An arginine on an exposed loop marks one edge of the site on this target, a helix-turn-helix domain-containing protein from Actinomycetes. Much of the remaining surface belongs to a helix that is nonpolar at one end and basic at the other. The binder is a nanobody (VHH), numbered sequentially rather than by an antibody scheme. All structures, and all judgments of whether binding rises, falls or holds, are computed rather than measured.

Target sequence: MDRMARVPSPIAALVGSRIVARRKELGISAAELSRRSGVSAANISFYENGRSLMNIGSLLRIASALEIDPSVLLDGVQLAVTEQQEYRG

Starting nanobody: QVQLQESGGGLVQAGGSLRLSCAASGSFREILVTDWDRQAPGKQRELVATINSGGDTDYADSVKGRFTISRDNAKNTVYLQMNSLKPEDTAVYYCNAIILLDDGSVIEYWGQGTQVTVSS

That arginine, target R51, forms a salt bridge with binder D35 and a hydrogen bond with binder T50. The nanobody's CDR2 also meets target R23, K24 and N49, while CDR1 and CDR3 cover target P10, A13 and L14. Each design makes one substitution in the parent, meaning the best nanobody so far.

D58->G, in CDR2, is computed to be strongly unfavorable. The aspartate rests against target M4, whereas the glycine design cannot be placed on the target with confidence. Losing the side chain and freeing the backbone could both matter, but there is no reliable structure to show how.

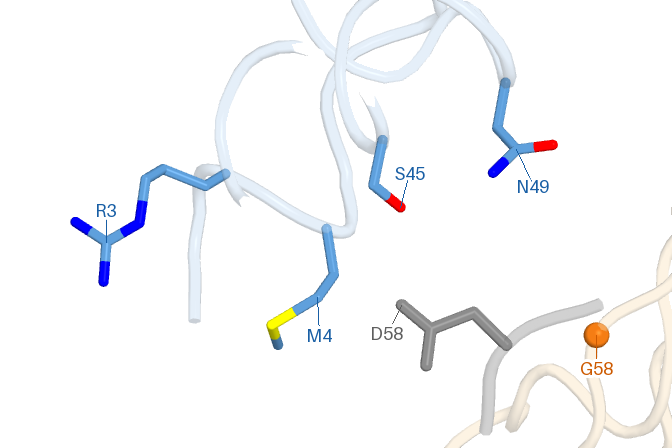
Binder D58->G is shown with target R3, M4, S45 and N49, with the old side chain in gray, the new in orange and target residues in blue. The close-ups each come from a single predicted structure, whose polar contacts are dashed; the description keeps to bonds found in a majority of the models.

L32->Y, in CDR1, is predicted to bind much more weakly than the parent. Leucine lies on the nonpolar side chains of target A13 and L14, and with tyrosine no dependable binding arrangement emerges. The larger, hydroxyl-bearing ring may not fit this close to the helix.

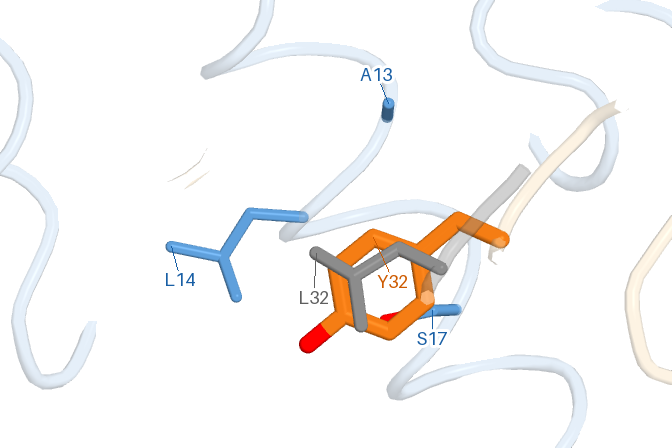
Binder L32->Y is shown beside target A13, L14 and S17.

D58->A is predicted to be severely damaging, so the starting nanobody remains the parent. The aspartate's contact with target M4 again gives way to an uncertain placement. Since alanine lacks glycine's flexibility, the two results suggest that the aspartate's own shape or charge matters.

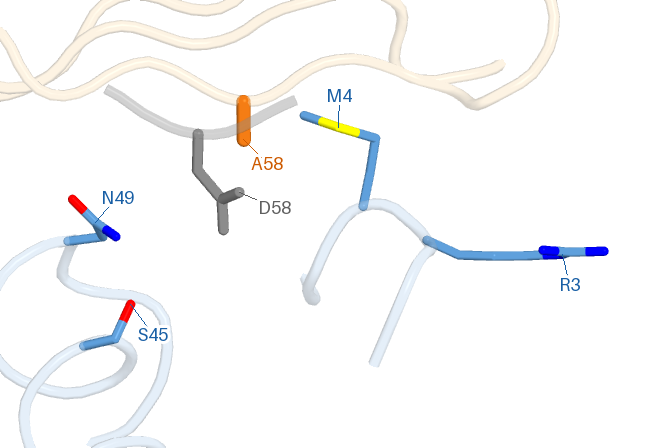
Target R3, M4, S45 and N49 surround binder D58->A.

S105->I, in CDR3, is superior by the score and is carried forward. Serine has no consistent partner, while isoleucine just reaches target Q78. A larger nonpolar group may cover some surface at the rim of the site, though so light a contact hardly explains the gain.

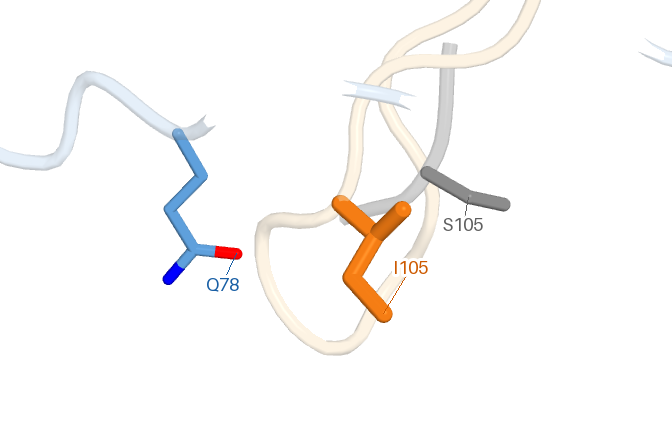
Binder S105->I appears next to target Q78.

I105->N is computed to be unfavorable, and isoleucine stays. The glancing contact with target Q78 disappears, and the nanobody shifts on the target. Both serine and asparagine are polar and neither finds a lasting partner, which suggests that this position prefers a nonpolar side chain.

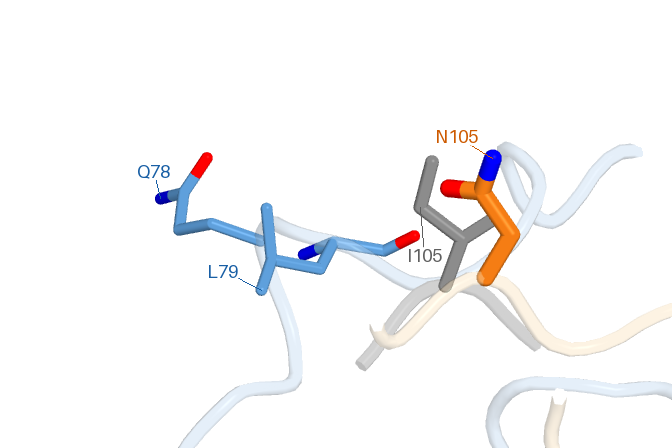
Binder I105->N is drawn with target Q78 and L79.

With S53->Y in CDR2, the design is predicted to bind more tightly and becomes the parent. Serine only grazes target S17 and V20. Tyrosine lies against target S17 and A21, and neighboring binder N52 gains contact with target V20. S17 and A21 are small residues one helical turn apart, so they plausibly leave a shallow surface that a flat ring can cover.

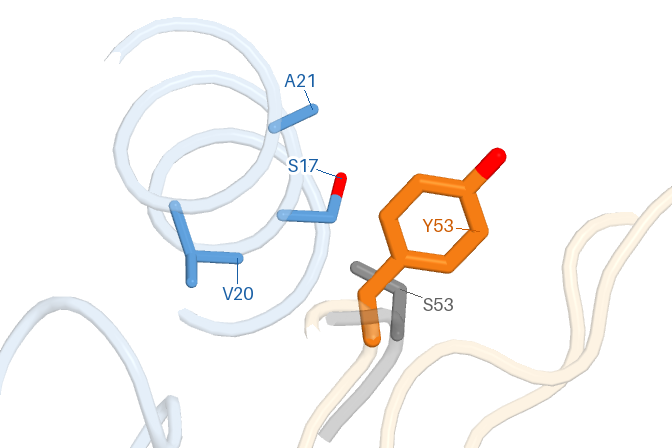
Binder S53->Y faces target S17, V20 and A21.

L32->P is inferior by the score and is dropped. Proline keeps the contact with target L14 but loses A13, and the nanobody moves. Binder R29 gains a salt bridge to target D75 but also approaches the like charge of target R18. Meanwhile, binder D35 and T50 lose their bonds to target R51, and binder N52 leaves target V20. The new salt bridge apparently does not repay these losses, which extend well beyond the substituted residue.

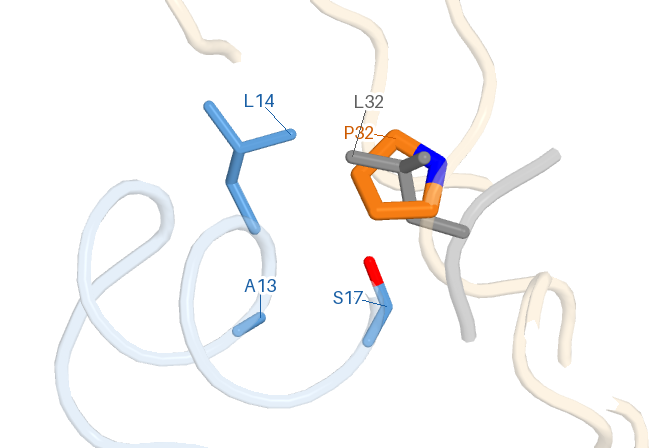
Binder L32->P is shown with target A13, L14 and S17.

V106->P, in CDR3, is predicted to be advantageous and is kept. Proline retains valine's contacts with target P10 and L14 and adds A80, while binder I105 settles against target L79. Its ring restricts the backbone and may hold the loop in a shape that suits this nonpolar patch. The parent now carries Y53, I105 and P106.

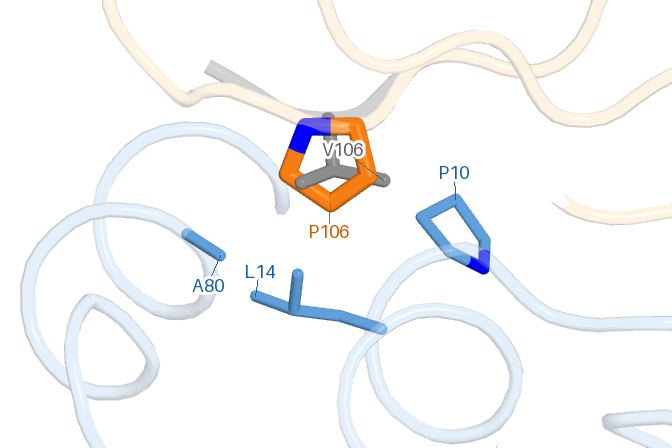
Target P10, L14 and A80 are drawn around binder V106->P.

The D56->V design, altered in CDR2, is predicted to bind more weakly and is set aside. Aspartate forms salt bridges with target R23 and K24, although it also sits near the negative charge of target E48. Valine merely brushes target V20, R23 and K24. Relief from the repulsion seems to be worth less than the lost attraction.

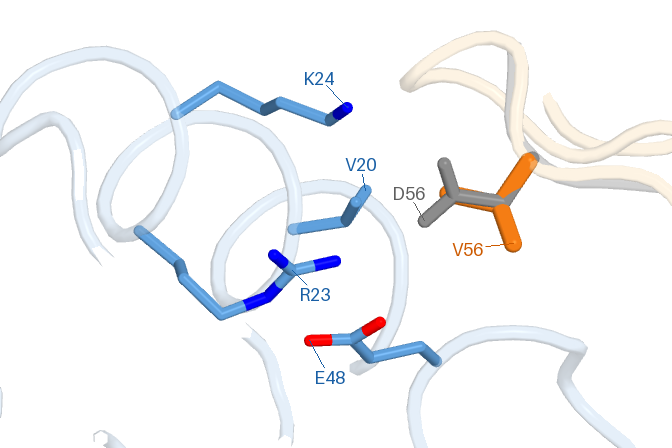
Binder D56->V appears among target V20, R23, K24 and E48.

G54->E, also in CDR2, is computed to be highly unfavorable, so glycine remains. Its backbone hydrogen-bonds to target K24. Glutamate instead lies against target V20, A21 and K24, without that bond and without a salt bridge to the lysine. The loop may need a backbone shape that glycine adopts easily, and simply placing an acid near a base does not ensure that they pair.

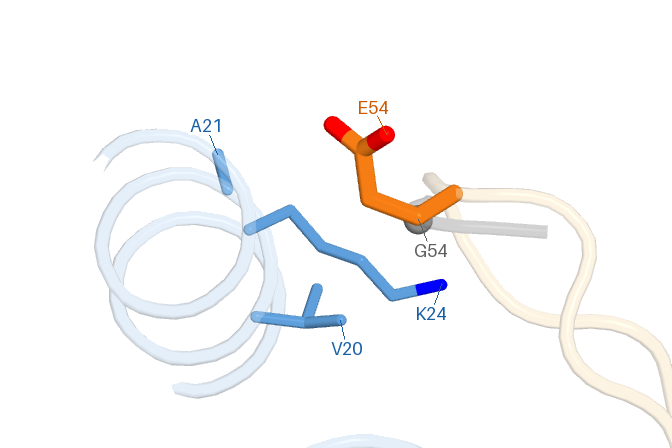
Binder G54->E is shown against target V20, A21 and K24.

I98->V, in CDR3, is predicted to be tolerated, with no clear gain to displace the parent. Isoleucine spans target P8, S9, P10 and A13, and valine keeps all but S9. The extra carbon of isoleucine appears to contribute little.

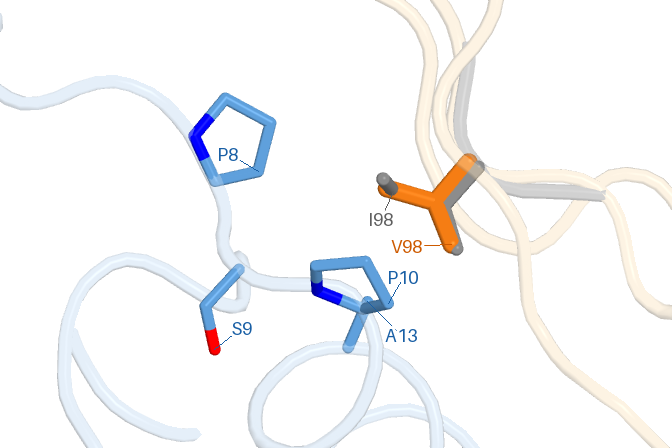
Binder I98->V is drawn beside target P8, S9, P10 and A13.

N96->D, at the base of CDR3, is level with the parent by the score and is not adopted. Asparagine skims target P8, and aspartate skims both V7 and P8. The added charge forms no salt bridge, which may be why it makes so little difference.

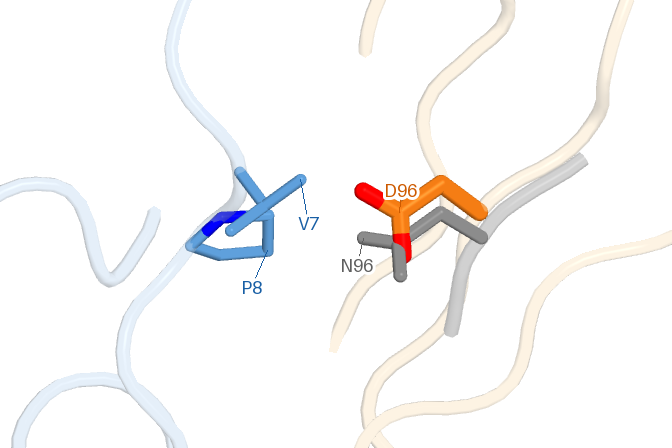
Target V7 and P8 appear alongside binder N96->D.

D56->Y is far inferior by the score, and the parent stands. Tyrosine trades the salt bridges with target R23 and K24 for a hydrogen bond to target S45 and contact with N49. Like valine, it leaves the basic pair without this acidic partner, and its bulk may add a further cost.

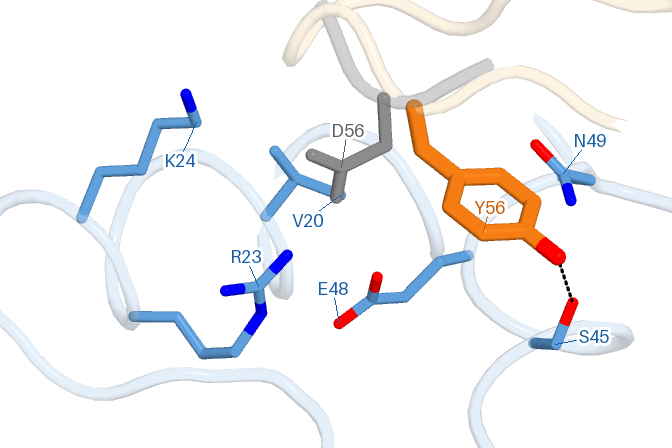
Binder D56->Y is shown with target V20, R23, K24, S45, E48 and N49.

Y53->F is computed to be neutral, so tyrosine is retained. In the current parent, tyrosine covers target S17, V20 and A21, and phenylalanine still covers S17 and A21. The earlier gain over serine therefore probably comes from the aromatic ring, with little owed to the hydroxyl.

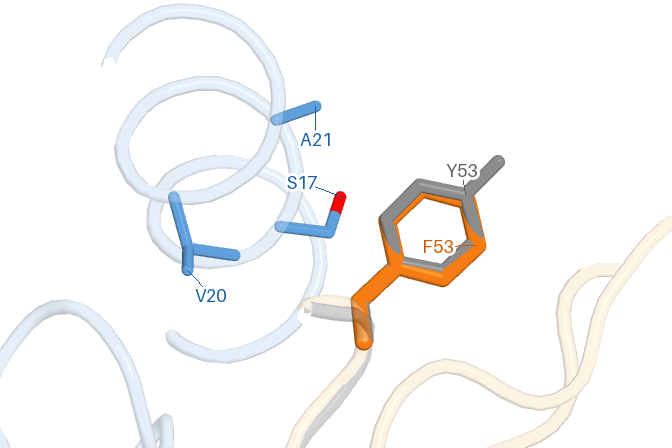
Target S17, V20 and A21 lie beside binder Y53->F.

The I98->N design is predicted to bind about as tightly as the parent, which keeps isoleucine. Asparagine holds on to target P10 and A13 but gives up P8 and S9, while binder L32 picks up target S17. Together with valine, this suggests that the position depends little on a large hydrophobic side chain, despite its broad contact.

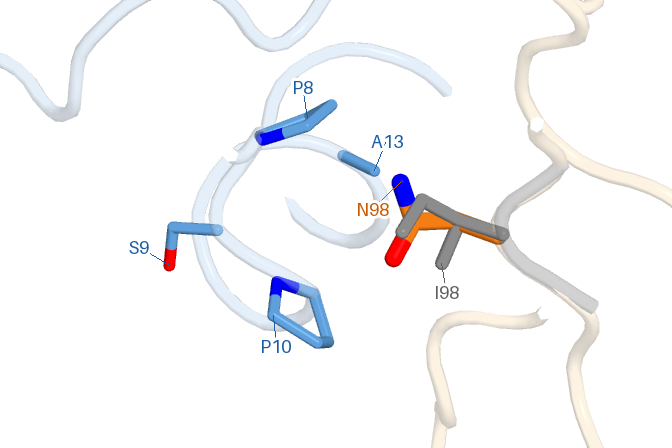
Binder I98->N is shown near target P8, S9, P10 and A13.

D56->S is predicted to be damaging and is discarded. The salt bridges to target R23 and K24 dwindle to faint contacts, and a new contact between binder I107 and target Y87 does not compensate. Small polar, branched and aromatic replacements all fall short, pointing to the lost negative charge as the shared cause.

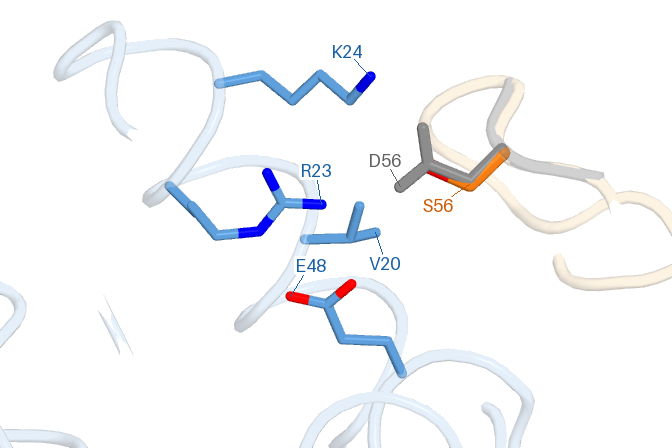
Binder D56->S is drawn among target V20, R23, K24 and E48.

D103->N, in CDR3, leaves predicted binding essentially unchanged and is not carried forward. Either side chain makes only marginal contact with target L79. Unlike binder D56, this aspartate has no charged partner on the target, so its charge appears dispensable.

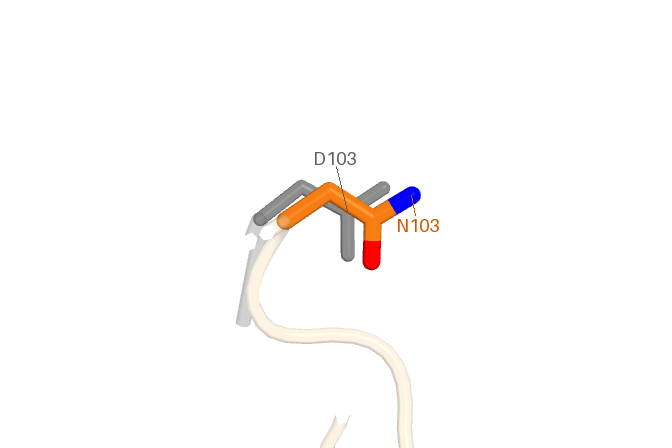
Binder D103->N is shown with no target residue close enough to be drawn.

The best design overall combines S53->Y, S105->I and V106->P. It is predicted to bind far more tightly than the starting nanobody, and its interface is modelled with confidence.

Final nanobody: QVQLQESGGGLVQAGGSLRLSCAASGSFREILVTDWDRQAPGKQRELVATINYGGDTDYADSVKGRFTISRDNAKNTVYLQMNSLKPEDTAVYYCNAIILLDDGIPIEYWGQGTQVTVSS

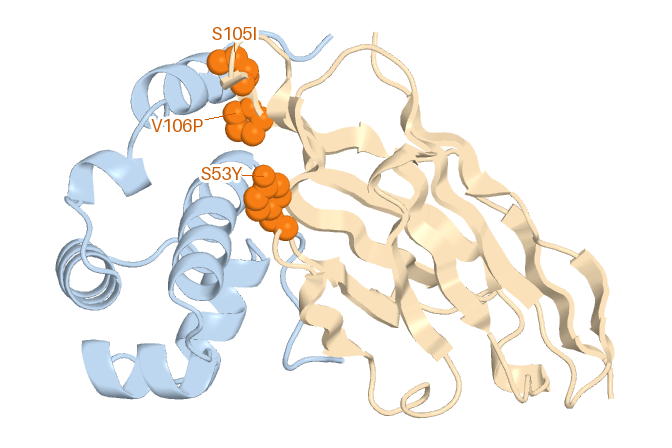
The whole final complex shows the target in pale blue and the binder in pale orange, with the side chains that differ from the start as orange spheres.

The predictions favor a binder that meets the basic end of the target helix with an acid and covers the neighboring surfaces with well-fitted, largely nonpolar groups. In CDR2, that means aspartate at 56 for target R23 and K24, glycine at 54 for the backbone bond to K24, and an aromatic ring at 53 over target S17 and A21. In CDR1, leucine at 32 suits target A13 and L14. In CDR3, isoleucine at 105 lies against target L79 and E83, and proline at 106 fits target P10, L14 and A80. The polar links from binder D35 and T50 to target R51, and from binder N52 to target N49, persist in the final model, though no substitution tests them directly.

Binder positions 96, 98 and 103 accept the replacements tried with little predicted effect. The computed results argue against removing the charge at 56, putting glutamate at 54, using tyrosine or proline at 32, or placing a small polar residue at 105. They also disfavor trimming binder D58 to glycine or alanine, even though its contacts do not explain why.